Student: The target is a PilZ domain-containing protein from a Candidatus Aminicenantes bacterium: MNYDKEFNDLPRMIAGDRVFNLPLPTLVEGETPDGQSFQEKTVLNYISHQGAVFQLKSPVTIGTRLRLAIDLPKALAEDKNLKLIIRGQVILVERLVNRKNRQRVTMRFESKYFIKEKV

The starting binder is a nanobody: QVQLQESGGGLVQSGGSLRLSCAASRNFFIILAMGWYRQAPGNQRELVASITASGSTNYVDSVKGRFTISRDIAENTVYLQMNSLNPEDTAVYYCKGLFLGRIGLSPYWGKGTQVTVSS

Modelled complex:
């Protein structure tokens, strides 16, 4: 199966009505096109093993590398505060019609990741 | 989507050893954590040992020093080495995995394997 094709179609499938997961608070780190570093808290709209969809106020473009620190729910994480740390590249940016300075960002994950326990 | 296959259970004399294995059947997901739970008749299912994708381990006090959890990343397999078994260790042992898959975060449970320790 061609994962790149299926993932590239993902934003249209999600825009059709569904939120599949509990809210996942996430810290997003990256650089704007002008080279300014940012850290922004958000909540993921969608996540899979291939990538994530979320809203950002910070400007990004296709190809921007981002780092996510995703808070995992305690109910799923052995009663520990676990974070999934994963990097990836932006593959789609969509302006939100009813919200100025907000974009819906689709990011494809790189293969490396790790789990960090919050102290 | 994900199937967990336990093996290695059985009947053993007090003081003996067993090694449990749990293999995940598909590779289209991110493994966040895996572990072992057990349930004796009339009791609640309890955590025995867990290991995160980054190698952090956790054990219930009653098995520390006797049981060792380990992971073969290449084979998507988790092991539980159980030494110095006693009759109070008799239970059905369940493998649990926390995975990020095609449709999000999900825990998965194995079918369980019986461990019986005779006096």
């Amino acid at each position: 199966m061609n994962y790149d094709k299926e993932f590239n179609d993902l934003p249209r499938m999600i825009a059709g009505d569904r939120v599949f997961n509990l809210p996942l608070p996430t810290l997003v780190e990256g650089e704007t096109p002008d080279g300014q570093s940012f850290q922004e808290k958000t909540v993921l709209n969608y996540i899979s093993h291939q990538g994530a969809v979320f809203q950002l106020k910070s400007p990004v473009t296709i190809g921007t590398r981002l780092r996510l620190a995703i808070d995992l729910p305690k109910a799923l994480a052995e009663d520990k505060n676990l974070k999934l740390i994963i990097r990836g590249q932006v593959i789609l940016v969509e302006r939100l019609v009813n919200r100025k300075n907000r974009q819906r960002v689709t990011m494809r994950f790189e293969s490396k990741y790790f789990i960090k326990e919050k102290v | 989507q994900v199937q967990l296959q336990e093996s290695g259970g059985g009947l053993v004399q007090s003081g003996g050893s067993l090694r449990l294995s749990c293999a995940a059947s598909r590779n289209f997901f991110i493994i966040l954590a895996m572990g072992w739970y057990r349930q004796a008749p009339g009791n609640q299912r309890e955590l025995v040992a867990s290991i995160t994708a980054s190698g952090s381990t956790n054990y219930v006090d009653s098995v520390k020093g006797r049981f060792t959890i380990s992971r073969d990343i290449a084979e998507n397999t988790v092991y539980l080495q159980m030494n110095s078994l006693n009759p109070e260790d008799t239970a059905v042992y369940y493998c649990k995995g926390l995975f990020l898959g095609r449709i999000g975060l999900s825990p998965y449970w194995g079918k369980g394997t019986q461990v019986t320790v005779s006096s």

What is the site like?

Tutor: Numbering each chain sequentially, the target offers a strand and loop at Y46 to H49, a hydrophobic patch including L24, L72, P73, L76 and L84, the charged E78 and K80, and Y113 to I115 near its end. All structures and binding changes here come from computer predictions, not laboratory measurements. Each variant is compared with the baseline, the best design so far.

Student: Take G to Y at position 101, in CDR3. The glycine shares a backbone hydrogen bond with target H49. Could this weaken the interaction?

Tutor: Yes, it is predicted to weaken it greatly. No reliable pose emerges, perhaps because a large ring cannot fit where the backbones meet.

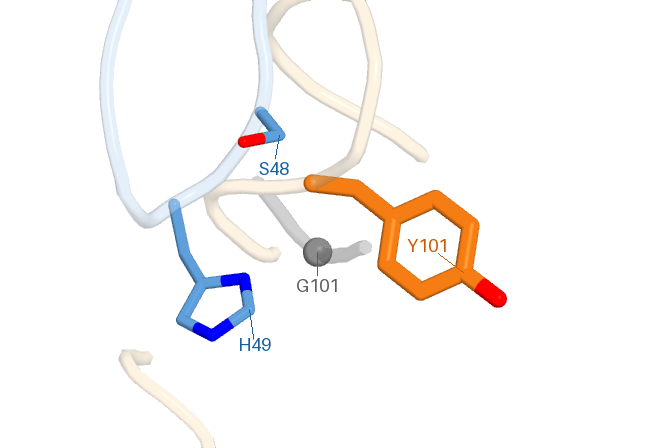
G to Y at position 101, overlaid on the baseline pose near target S48 and H49, with the old side chain gray, the new orange and target residues blue. The close-ups each come from a single predicted structure, whose polar contacts are dashed; the text follows the consensus of the predictions, so the two can differ.

Student: Binder L32, in CDR1, rests against target L72, L84 and I115. In which direction does L to W at position 32 push binding?

Tutor: Sharply downward, by prediction. The placement becomes uncertain; tryptophan is probably too bulky for this hydrophobic space.

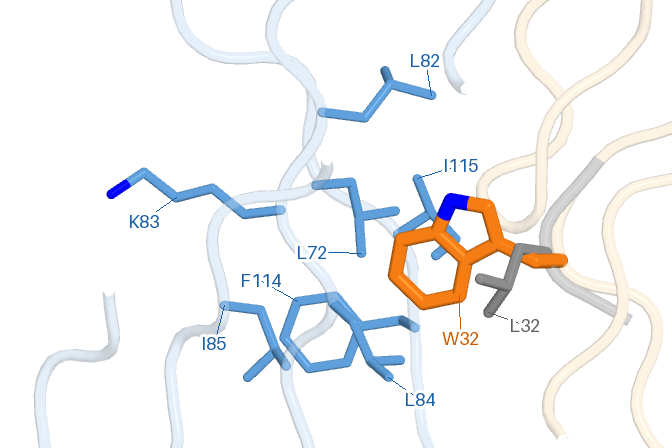
L to W at position 32, overlaid on the baseline pose near target L72, L84 and I115.

Student: Binder L100, in CDR3, lies against target I47, S48 and H49. Would L to F at position 100 compromise the hold?

Tutor: Yes, likely severely. The complex cannot be modelled with confidence, suggesting that a rigid ring fits poorly against this strand.

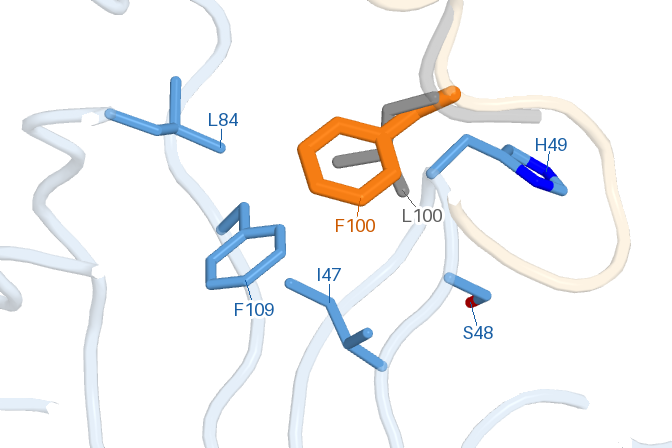
L to F at position 100, with target I47, S48 and H49.

Student: Should G to D at position 101, where the backbone bonds to target H49, be considered a gain of binding?

Tutor: No, predicted binding is neutral, so the glycine stays. That bond survives, and binder R102 adds a backbone hydrogen bond to H49. Apparently a short side chain fits.

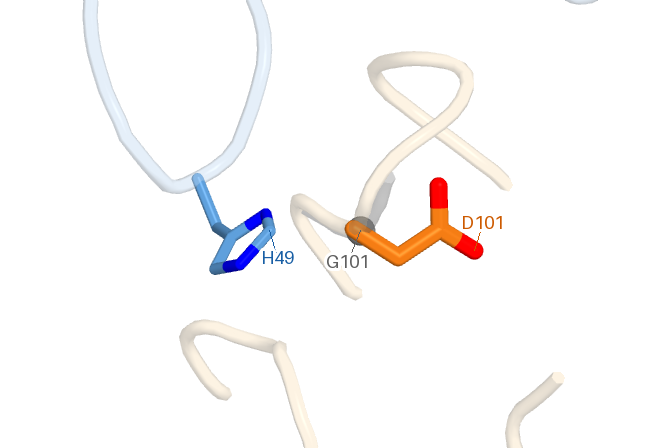
G to D at position 101, with target H49.

Student: Could L to S at position 100, replacing the leucine against target I47 to H49, weaken the interaction?

Tutor: Yes, a large loss is predicted, with no dependable pose. Small, polar serine probably gives up needed hydrophobic packing.

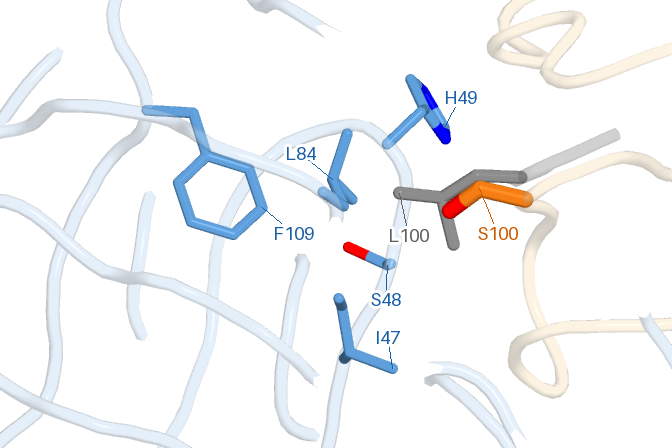
L to S at position 100, with target I47, S48 and H49.

Student: Binder F28, in CDR1, only grazes target H49. Which way does F to M at position 28 push binding?

Tutor: Nowhere; the prediction stays put. Methionine makes no lasting contact, so the ring seems to contribute little.

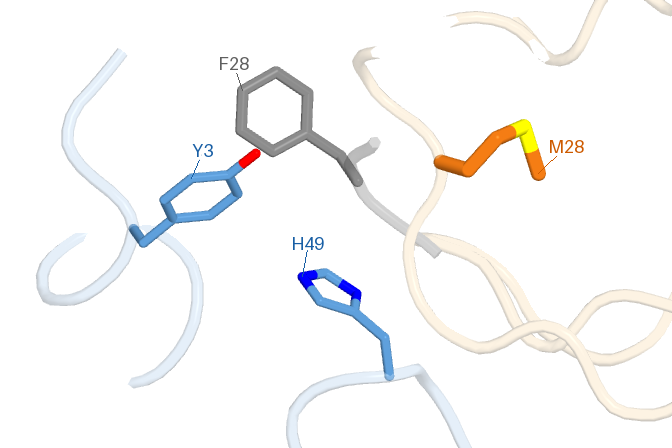
F to M at position 28, with target Y3 and H49.

Student: Binder I30, in CDR1, leans on target H49 and Y113. Would I to N at position 30 compromise the hold?

Tutor: Yes, it likely loosens it, and the pose becomes doubtful. A polar amide is presumably a poor substitute for hydrocarbon against those rings.

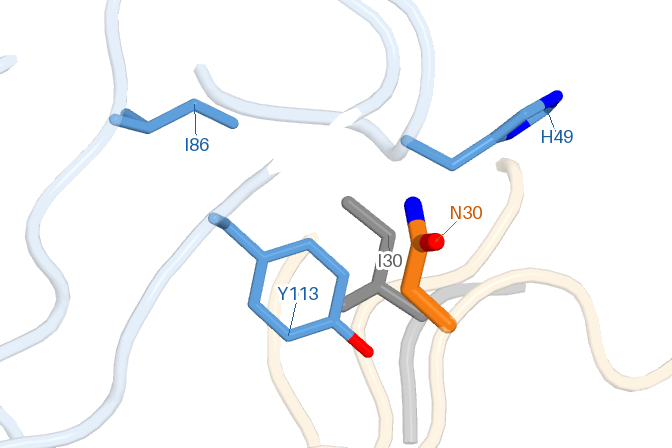
I to N at position 30, with target H49, I86 and Y113.

Student: Binder L105, in CDR3, nestles among target L24, L72, P73 and L76. Is L to R at position 105 a gain of binding?

Tutor: No, it is predicted to lose heavily, leaving no trustworthy pose. Burying a charge among those nonpolar residues is probably costly.

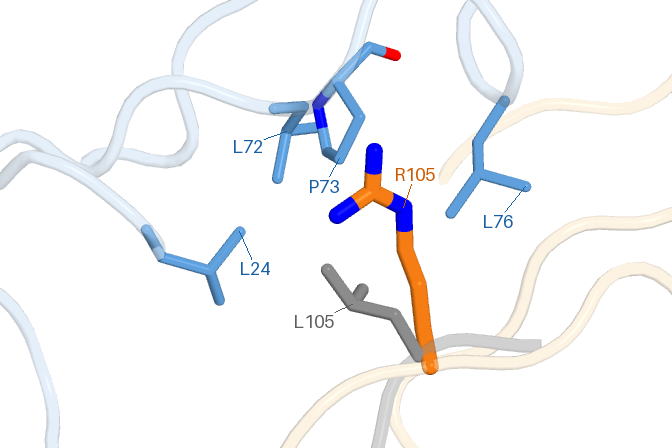
L to R at position 105, overlaid on the baseline pose near target L24, L72, P73 and L76.

Student: Could G to H at position 101, at the backbone bond to target H49, weaken the interaction?

Tutor: Yes, it likely does, though less than tyrosine. The bond persists, so contacts alone don't explain the loss; a ring may strain the fit.

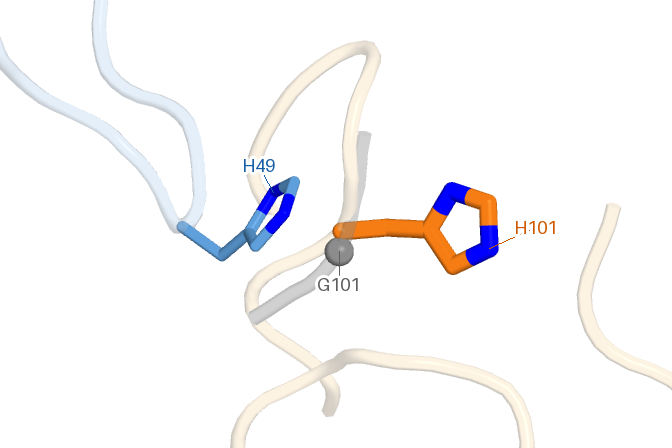
G to H at position 101, with target H49.

Student: Binder A33, in CDR1, has no stable contact with the target. In which direction does A to L at position 33 push binding?

Tutor: Upward, in the prediction, and this variant becomes the baseline. Leucine reaches target E78, plausibly filling a gap beside the glutamate's nonpolar stem.

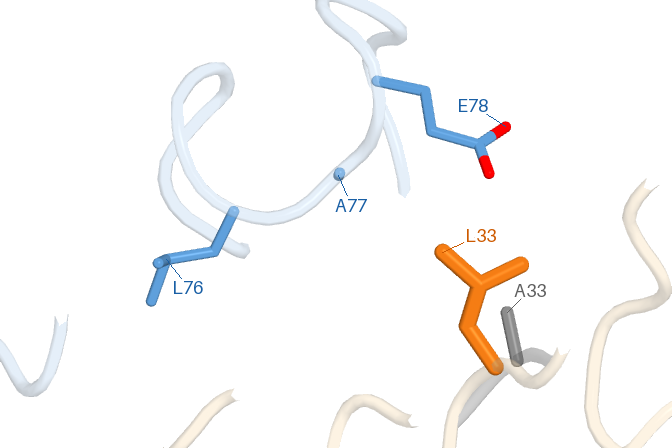
A to L at position 33, with target L76, A77 and E78.

Student: Would I to M at position 30, replacing the isoleucine against target H49 and Y113, compromise the hold?

Tutor: Unlikely; the hold would probably tighten, and the edit joins L33 in the baseline. Methionine keeps those contacts and adds target L84 and I86, though binder S54 stops packing against target I115. A longer, flexible hydrophobic chain seems to reach deeper into the patch.

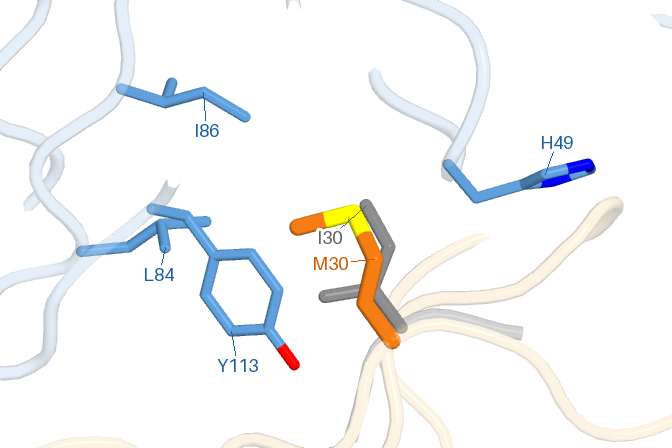
I to M at position 30, with target H49, L84, I86 and Y113.

Student: Is G to S at position 101, again at the backbone bond to target H49, a gain of binding?

Tutor: No, it is predicted to be neutral. The bond remains, while binder R102 no longer rests on H49. Like aspartate, serine appears small enough.

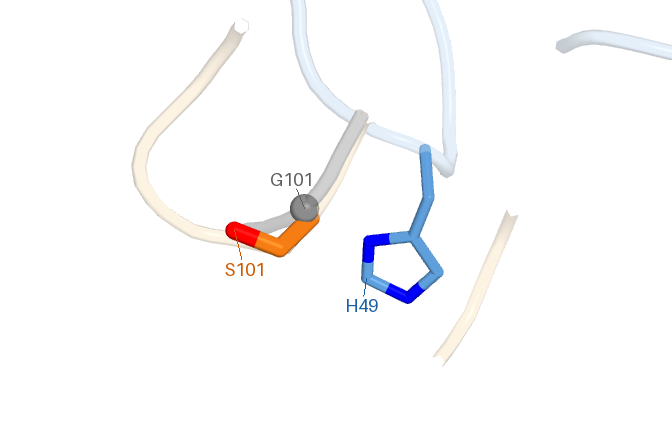
G to S at position 101, with target H49.

Student: Binder I31, in CDR1, hydrogen-bonds through its backbone to target Y113. Could I to S at position 31 weaken the interaction?

Tutor: Unlikely; it should stay similar. Serine keeps that bond, which needs no particular side chain, and binder G101 gains a backbone hydrogen bond to target H49.

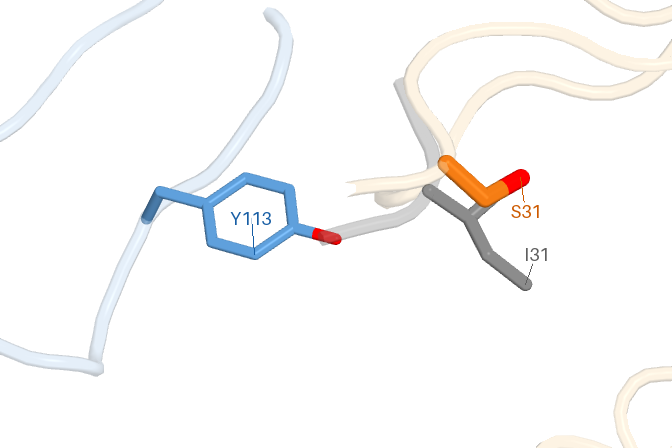
I to S at position 31, with target Y113.

Student: And which way does I to V at position 31, at the same bond to target Y113, push binding?

Tutor: Neither way, by prediction. The bond holds, and binder F28 settles against target H49 as binder R102 loses its packing there. Again the backbone seems to be what counts.

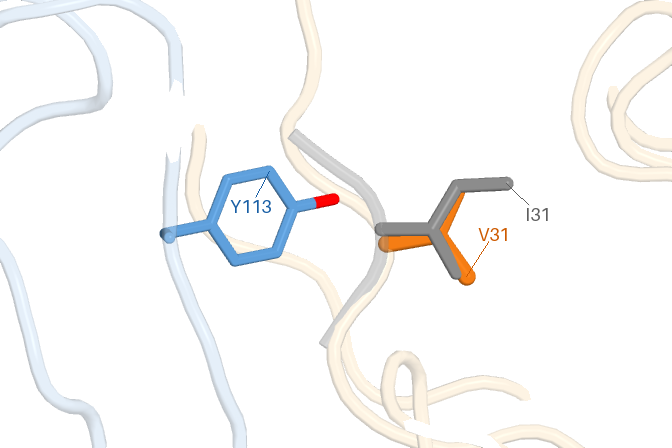
I to V at position 31, with target Y113.

Student: Binder I103, in CDR3, has no consistent target contact. Would I to L at position 103 compromise the hold?

Tutor: Unlikely; it probably stays the same. Leucine merely brushes target V19, and binder L105 slips off target L76. This position looks peripheral.

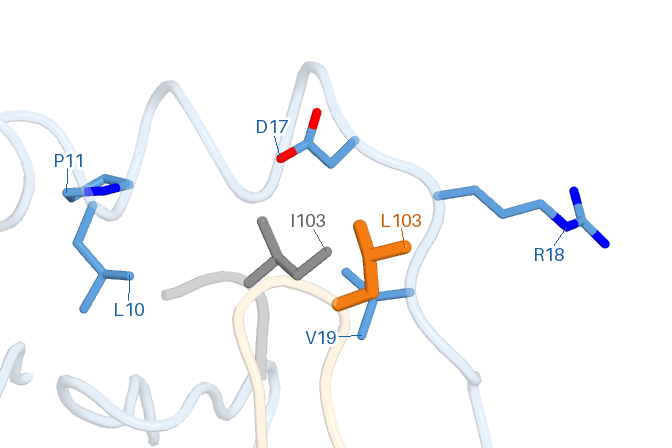
I to L at position 103, with target L10, P11 and V19.

Student: Should L to V at position 100, replacing the leucine along target I47 to H49, count as a gain of binding?

Tutor: No, predicted binding is neutral. Valine keeps I47 and S48 but not H49. Binder G104 gains a backbone hydrogen bond with target I47, binder S54 packs on target I115 again, and binder L105 loses target L72. Given the phenylalanine and serine results, a medium aliphatic side chain seems to suit this spot.

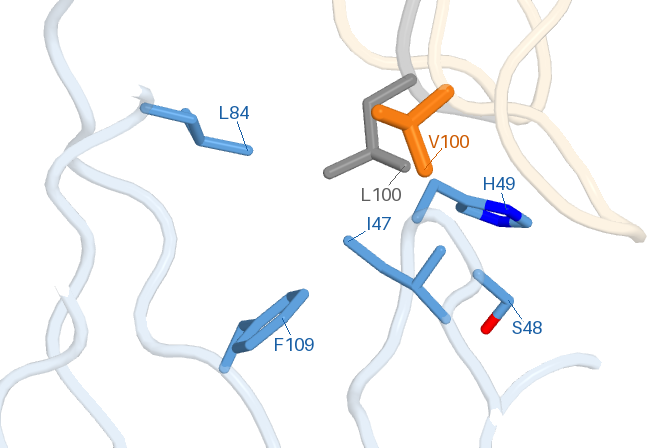
L to V at position 100, with target I47, S48 and H49.

Student: Binder S106, in CDR3, makes no lasting target contact. Could S to K at position 106 weaken the interaction?

Tutor: Unlikely; it should stay similar. Lysine finds no steady partner either, so its charge probably remains in solvent.

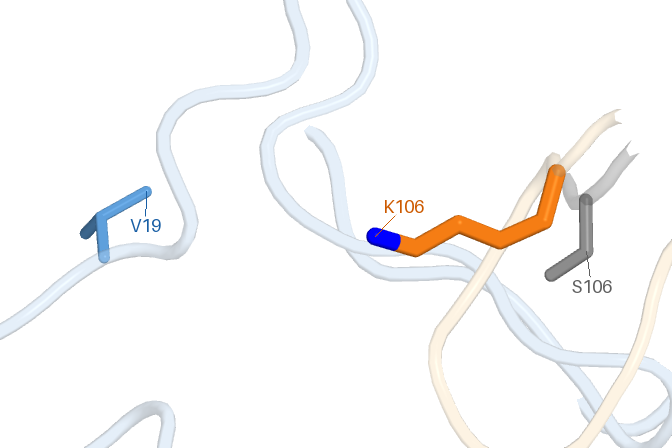
S to K at position 106, with target V19.

Student: Binder F29, in CDR1, also lacks a stable contact. Where does F to M at position 29 push binding?

Tutor: Nowhere, as modelled. Methionine doesn't engage the target either, which likely explains the indifference.

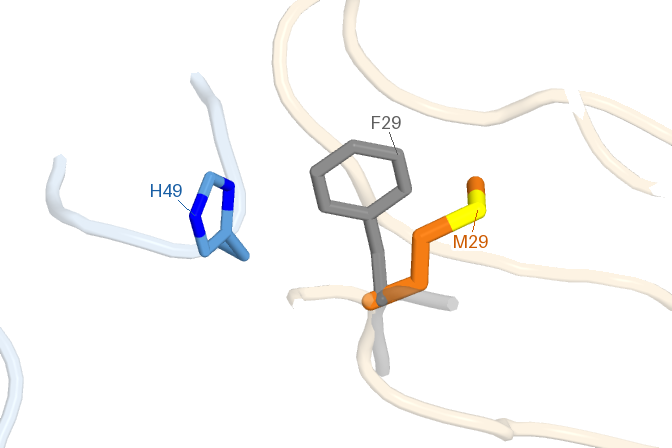
F to M at position 29, with target H49.

Student: Would I to G at position 103, removing a side chain with no steady target contact, compromise the hold?

Tutor: Unlikely; it probably stays the same. Glycine only skims target F20, again suggesting that little depends on this side chain.

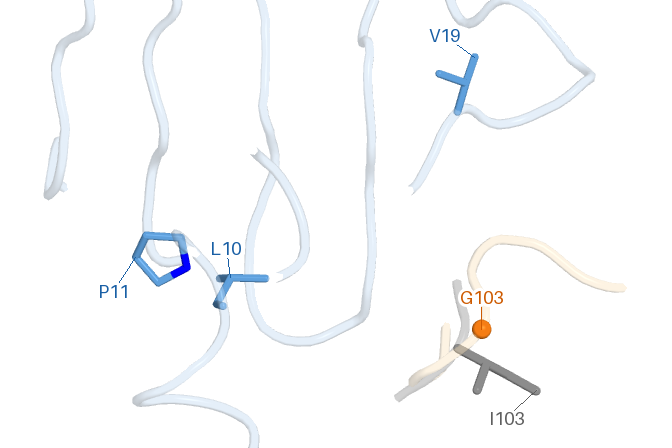
I to G at position 103, with target L10, P11 and V19.

Student: Which design comes out best overall?

Tutor: The one carrying only A to L at position 33 and I to M at position 30. Its interface is confidently modelled, and its predicted binding is far better than the start's: QVQLQESGGGLVQSGGSLRLSCAASRNFFMILLMGWYRQAPGNQRELVASITASGSTNYVDSVKGRFTISRDIAENTVYLQMNSLNPEDTAVYYCKGLFLGRIGLSPYWGKGTQVTVSS

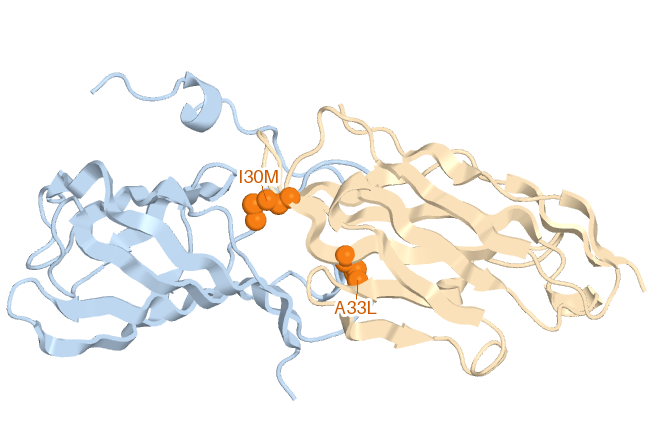
The final complex, with the target pale blue, the binder pale orange and the side chains that differ from the start as orange spheres.

Student: So what does this target want from a binder?

Tutor: The predictions favor well-fitted hydrophobic side chains: binder M30 against target H49, L84, I86 and Y113; L32 against target L72, Y113 and I115; L33 beside target E78; leucine or valine at 100 along target I47 and S48; and L105 in the hollow around target P73 and L76.

Backbone hydrogen bonds join binder 31 to target Y113 and binder 101 to target H49, with 101 best kept small. In the final model, binder S50 and N58 also hydrogen-bond to target E78, and binder R102 forms a salt bridge with target E6, though no edit tests these.

Binder positions 28, 29, 31, 103 and 106 tolerate the replacements tried, without predicted gain. The predictions argue against bulky rings at 32, 100 and 101, small polar side chains at 30 and 100, and a positive charge at 105.